Researcher: The target is the response regulator DivK from a Candidatus Lokiarchaeota archaeon: MEKKVVVIEDDPKNMKLFKAIIQSIQDVKIYGETRGDRGLILIKKVKPDLIILDIRLPKLDGIEICKQLRRLEDFRETPILAVTAFAMKGDKERILKAGFDEYISKPIKVSEFKKKVRYHLKV

The starting design is a 65-residue minibinder: NEEEEEELSEEEEEEIRRLANEALKEGASEGDSEETMFVKVIDKVEDFDEVFANRLIEVLEEKLQ

The two are predicted to dock like this:
């Protein structure tokens, strides 16, 4: 059964890395966008099994995207992982309170990223 | 300015060159596409972070040009 992942990341090098990690997981199809506004449109179109969302996006940040998605019935239960450069005390609680299911702090460790993706995809 | 890149050690840069060369050799032997080479090489560095992994991708890309 093919799983669909949408990644919203504005850094093209990080996008390529994330795709390489996720493509090593069998039966997964990846969609990417670099802007929050286009990313939201892509998410609604694809209706993915997992959303990976950089918090730090210009204009429309990842927290706002997450809040908008959680207002939509189609995305109430969809796993949303936050990627953030801020791993300070309290950041995790704040991100999860916003509606994210989990977070990954930068710089990401390849094994941690892959493991969390697999967990939330149930693979 | 707040623009900082984490620096890789000389030892890490040597490892990256070795891994990139191994990926090229393996890819040639197995007939791998470039995409498959990237997937395979990143799979070998699961214990590393994105700074190391991004540099490895960059070095491999340069060798494939």
């Amino acid at each position: 059964m093919e799983k669909k992942v949408v990644v919203i990341e504005d850094d093209p090098k990080n996008m390529k890395l994330f795709k390489a990690i996720i493509q090593s997981i069998q039966d997964v199809k990846i969609y990417g966008e670099t802007r929050g506004d286009r990313g939201l449109i892509l998410i609604k179109k694809v209706k993915p099994d997992l959303i990976i969302l950089d918090i730090r996006l210009p204009k429309l940040d990842g927290i706002e995207i997450c809040k908008q998605l959680r207002r939509l019935e189609d995305f109430r239960e969809t796993p949303i992982l936050a990627v953030t450069a801020f791993a300070m005390k309290g950041d995790k609680e704040r991100i999860l309170k916003a509606g994210f299911d989990e977070y990954i702090s930068k710089p990401i460790k390849v094994s941690e990223f892959k493991k969390k993706v697999r967990y939330h995809l149930k693979v | 300015n707040e623009e900082e890149e984490e620096e890789l050690s000389e030892e890490e840069e040597e490892e990256i060159r070795r891994l990139a060369n191994e990926a090229l050799k393996e890819g040639a032997s197995e007939g791998d596409s470039e995409e498959t080479m990237f997937v395979k090489v990143i799979d070998k560095v699961e214990d590393f972070d994105e700074v190391f992994a991004n540099r490895l991708i960059e070095v491999l890309e340069e060798k494939l040009q």

Where do they meet?

Modeller: On the target's helical stretch from K13 to S24, its P107–K109 loop, and helical V110, S111 and K114. The binder uses helices 2 and 3 and the loop between them. Every structure and binding change here is computed, with nothing measured. Each candidate is compared with the parent, the best design so far.

Researcher: Assume the binder gets V45F. Is binding predicted to drop?

Modeller: Yes, sharply. V45, in helix 2, only grazes target V110. The ring may be too bulky there, but no reliable pose emerges to check.

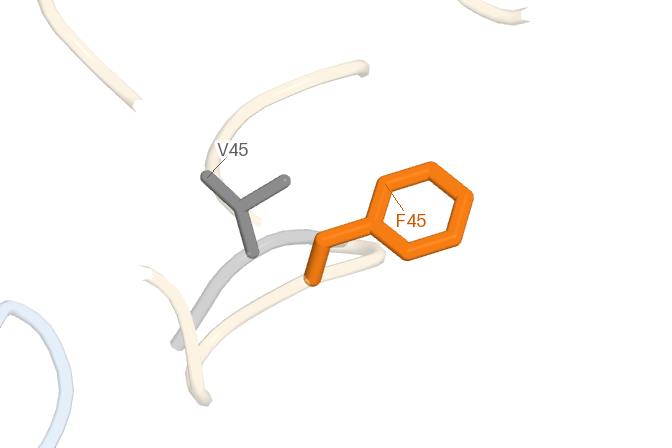
V45F, with no target residue near enough to draw; close-ups show old side chains gray, new ones orange and target residues blue. Dashes in these pictures mark polar contacts in a single prediction; the discussion ignores those that don't recur across predictions.

Researcher: Say whether E35N/D49V/E50F hurts or helps.

Modeller: It hurts predicted binding. In the parent, E35 hydrogen-bonds to target Q23, D49 rests against target P107, and E50 hydrogen-bonds to the target's I108 backbone. The candidate's pose is uncertain, and no single mutation can be blamed.

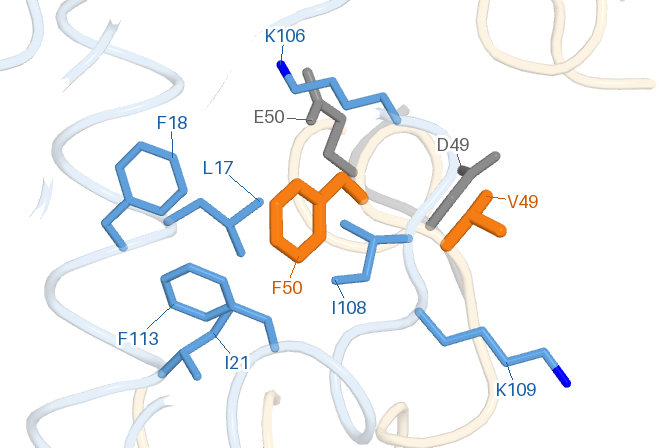
E50F and D49V, with target residues including L17, K106, I108 and K109.

Researcher: True or false: E61R would boost affinity.

Modeller: False; predicted affinity falls. E61, in helix 3, forms a salt bridge with target K16. Arginine would probably repel that lysine, though there is no dependable pose.

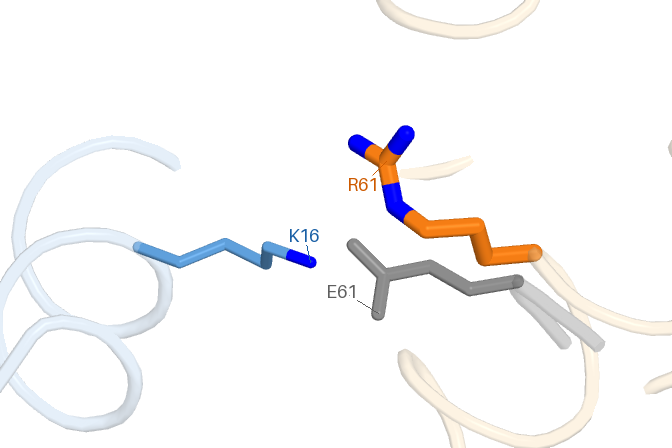
E61R beside target K16.

Researcher: Does N54I undermine what the parent does well?

Modeller: No, it builds on it, with stronger predicted binding. This helix 3 position gives up a hydrogen bond to target N14 but stays against K13 and L17. Isoleucine likely suits the leucine and the lysine's carbon chain better than an amide does. N54I is carried forward.

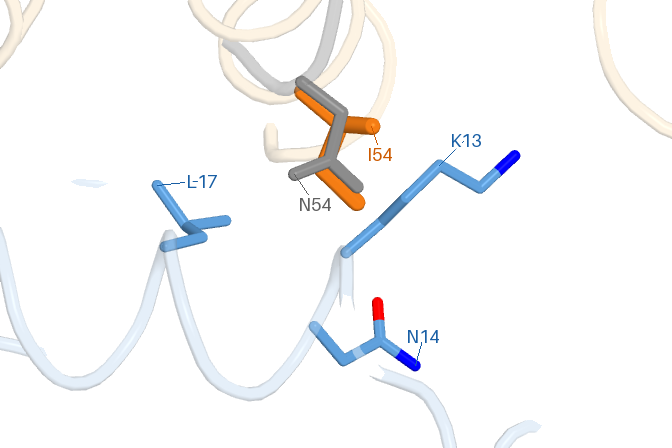
N54I with target K13, N14 and L17.

Researcher: What does I57Y do to affinity?

Modeller: It is predicted to lower it. I57, in helix 3, touches target K16 and L17, while tyrosine keeps only K16. Binder I42 also leaves L17, so poorer coverage of that leucine may contribute.

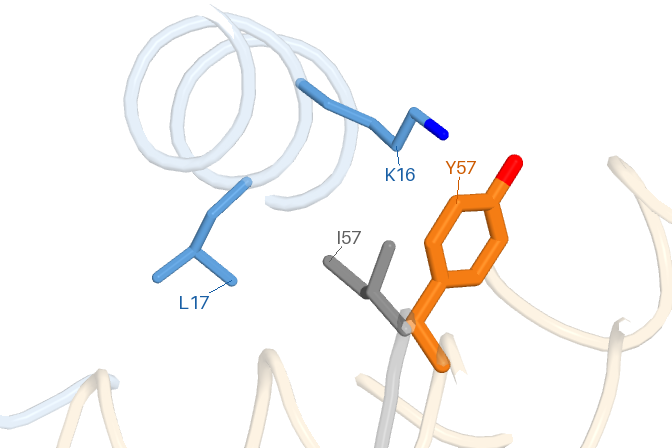
I57Y with target K16 and L17.

Researcher: Suppose we introduce D49I. Does predicted binding drop?

Modeller: Yes, steeply, and the pose becomes unreliable. D49 lies in the loop, against target P107. Aspartate may support a loop shape that branched hydrophobic residues disturb, which would also fit the candidate containing D49V.

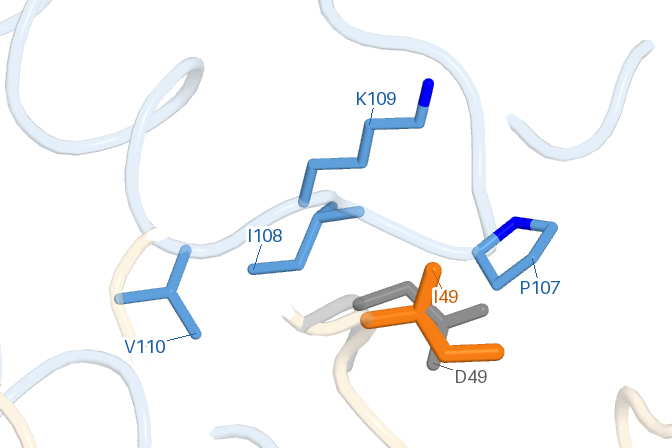
D49I with target P107, I108, K109 and V110.

Researcher: Does E35P/V45I/E50I hurt or help?

Modeller: It hurts badly in the prediction. The parent's E35 meets target Q23, V45 skims V110, and E50 bonds to the I108 backbone. Proline could disrupt helix 2, but with three mutations and no trustworthy pose, the cause stays open.

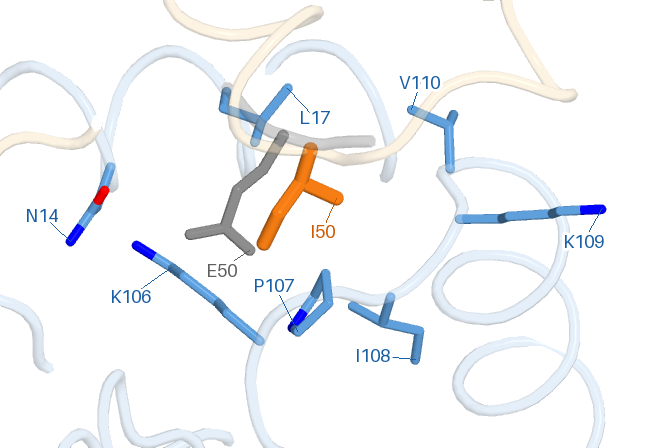
E50I, with target residues including K106, P107 and I108.

Researcher: True or false: E61K would strengthen binding.

Modeller: False; predicted binding falls a long way, leaving no credible pose. Like arginine, lysine replaces the salt-bridge partner of target K16 with a like charge.

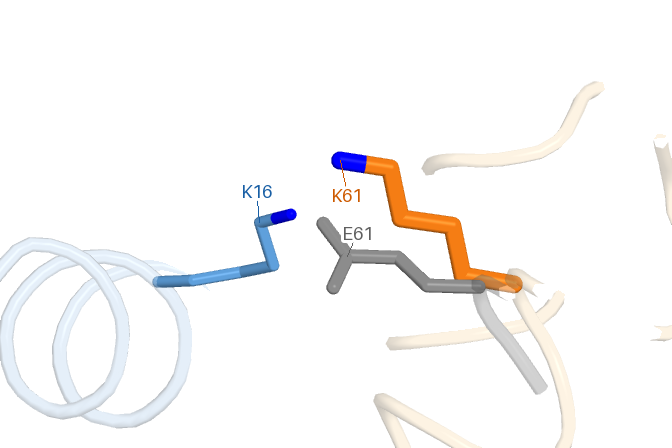
E61K beside target K16.

Researcher: Does E50S undermine the parent?

Modeller: No, it brings a large predicted gain. At the start of helix 3, serine keeps both hydrogen bonds to the target's I108 backbone while shedding glutamate's contacts with K106 and P107. Binder V51 now reaches P107 and E46 reaches V110, although E35 loses target Q23. A small polar side chain probably lets this region settle more snugly. E50S joins the parent.

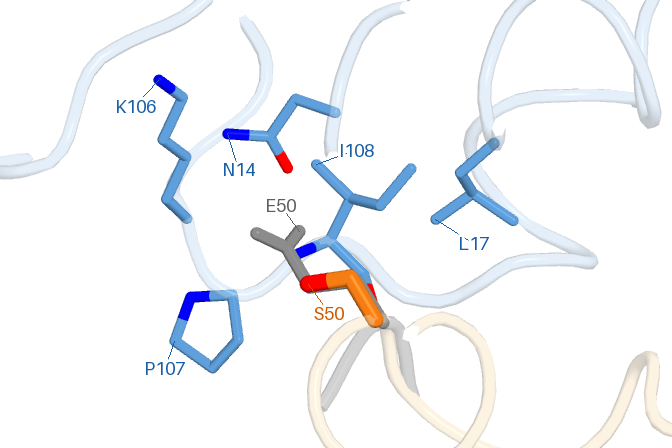
E50S, with target residues including K106, P107 and I108.

Researcher: How does I42V affect affinity?

Modeller: Predicted affinity holds steady. Both residues reach from helix 2 to target L17 and A20, so the extra carbon seems dispensable here. The parent keeps I42.

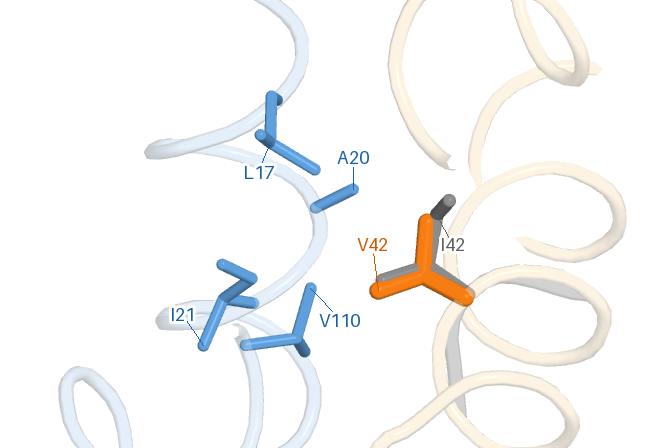
I42V with target L17, A20, I21 and V110.

Researcher: Assume E46A/F48Y/I54V. Is binding predicted to drop?

Modeller: No, it stays about level. A46 loses the salt bridge to target K114 and the packing against V110 and S111, but loop positions 46 and 48 keep their backbone hydrogen bonds to S111 and V110. V54 still touches target K13 and L17. The loop seems to rely on its backbone, though effects could cancel. The parent stays.

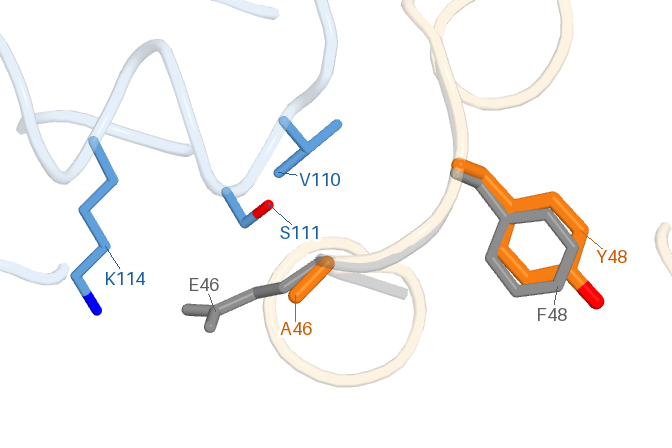
E46A and F48Y with target V110, S111 and K114.

Researcher: Say whether E6F/D47G/A53M hurts or helps.

Modeller: It hurts predicted binding greatly. F6 gains contact with target P107, M53 adds V110 to alanine's L17 contact, and position 47 remains marginal. However, binder E46 loses its V110 contact and a hydrogen bond to S111. Methionine might crowd the loop, or glycine loosen it; neither is tested alone.

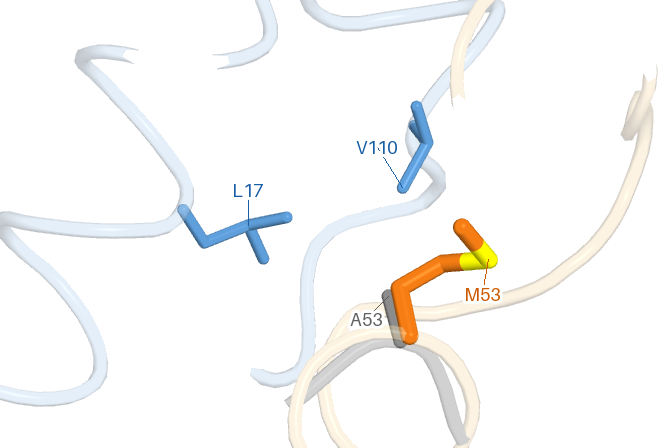
A53M with target L17 and V110.

Researcher: True or false: V45I/E46A/I57F would boost affinity.

Modeller: True, predicted affinity rises. I45 sits against target V110, which valine only brushed. F57 keeps target K16 and L17 and adds A20, while binder I42 shifts from L17 to I21 and S24. A46 retains the backbone bonds to S111 without the K114 salt bridge. Fuller hydrophobic packing is a plausible reason, but the credit belongs to the set, and all three are carried forward.

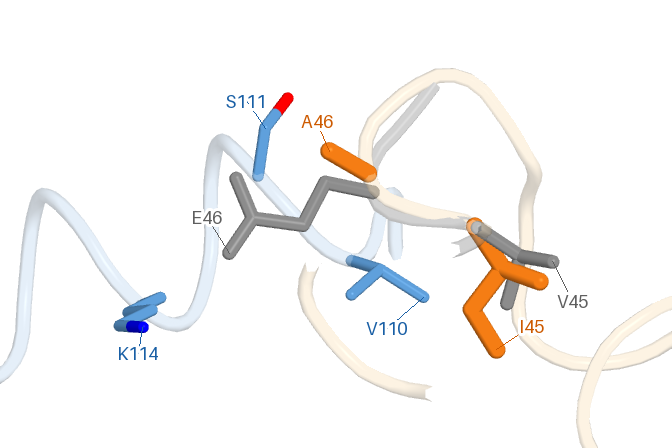
E46A and V45I with target V110, S111 and K114.

Researcher: Does E61P undermine the parent?

Modeller: Yes, severely, by the prediction. The salt bridge to target K16 disappears, and proline makes no lasting target contact. It may also distort helix 3.

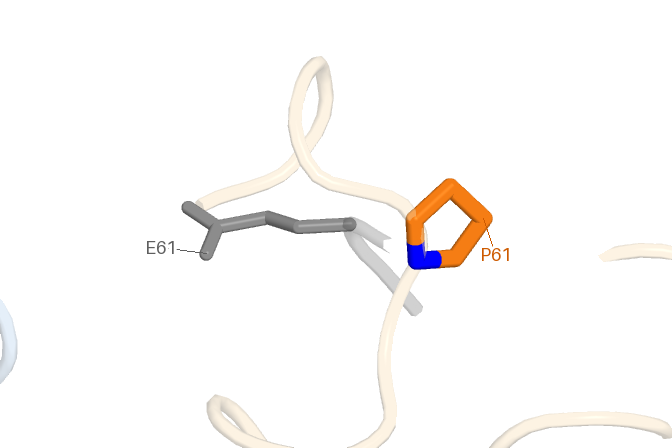
E61P, with the old binder laid onto the new pose and no target residue near enough to draw.

Researcher: What does F48K do to affinity?

Modeller: Nothing meaningful is predicted. Binder I45 loses contact with target V110, but position 48 holds V110 through a backbone hydrogen bond, which lysine makes too. F48 stays.

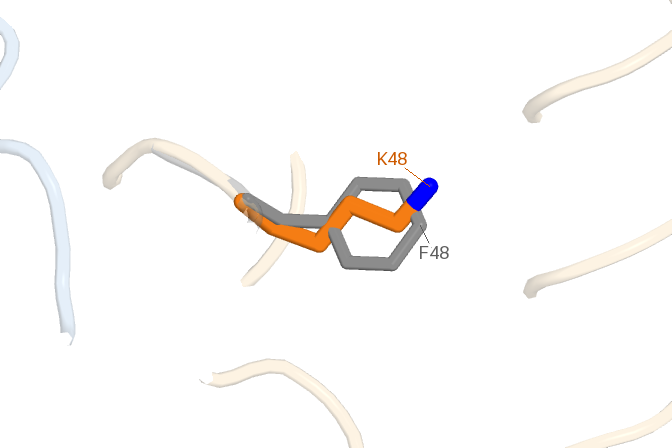
F48K, with no target residue near enough to draw.

Researcher: With V39N, is binding predicted to drop?

Modeller: Yes. V39, in helix 2, lies against target Q23 and S24, while asparagine keeps only Q23. Valine's compact, nonpolar shape apparently fits better, even beside polar residues.

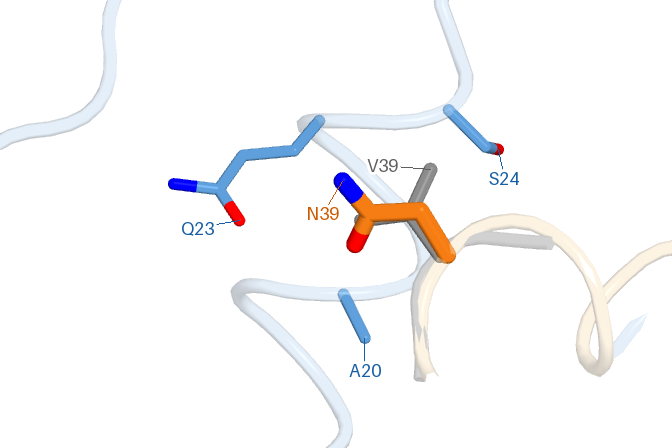
V39N with target A20, Q23 and S24.

Researcher: Does F38Y hurt or help?

Modeller: Neither, in the prediction. The helix 2 ring still leans on target K16, and the hydroxyl adds a hydrogen bond to it. That bond may merely replace ones to water. The parent keeps F38.

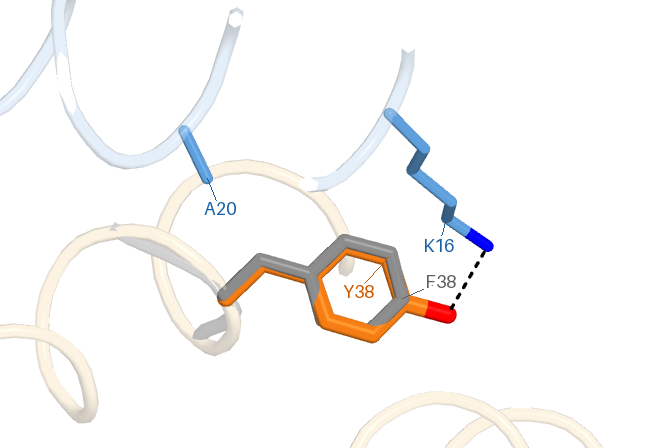
F38Y with target K16 and A20.

Researcher: True or false: S50D/I54K/F57I would boost affinity.

Modeller: False; predicted affinity drops sharply. D50 keeps the hydrogen bonds to target I108, but binder V51 loses P107. K54 bonds to target N14, leaves L17 and puts a positive charge beside K13. I57 gives up target A20. Each is a plausible cost, though their shares are unknown.

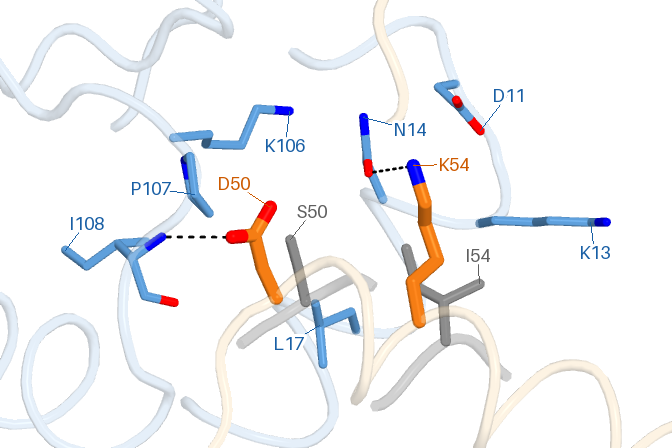
S50D and I54K, with target residues including K13, N14, L17 and I108.

Researcher: Which design is best overall?

Modeller: The one carrying V45I/E46A/E50S/N54I/I57F, with a confidently modelled interface and far stronger predicted binding than the start: NEEEEEELSEEEEEEIRRLANEALKEGASEGDSEETMFVKVIDKIADFDSVFAIRLFEVLEEKLQ

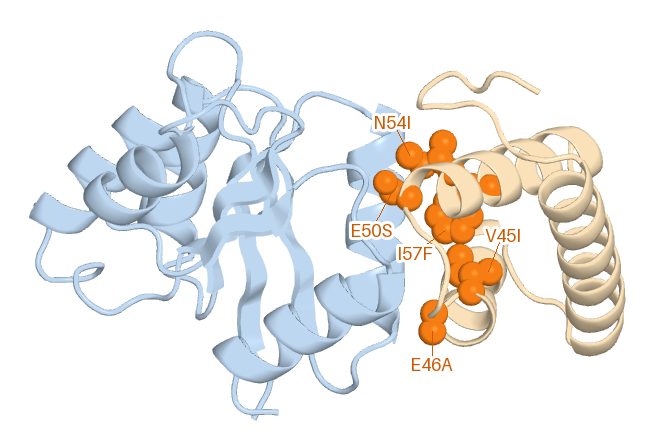
The final complex, with the target pale blue, the binder pale orange and side chains that differ from the start as orange spheres.

Researcher: So what does this target want from a binder?

Modeller: The predictions favor nonpolar side chains over the target's L17, A20, I21, S24 and V110, supplied by binder V39, I42, I45, A53, I54 and F57. They favor a loop whose backbone at 46 and 48 bonds to target S111 and V110, with some freedom in those side chains, followed by D49 and a small serine at 50 that bonds to target I108.

Acidic residues face the target's lysines: E61 pairs with K16, while E58 with K13 and D43 with K114 are modelled but never varied. The predictions argue against positive charge or proline at 61, phenylalanine at 45, isoleucine at 49, tyrosine at 57 and asparagine at 39.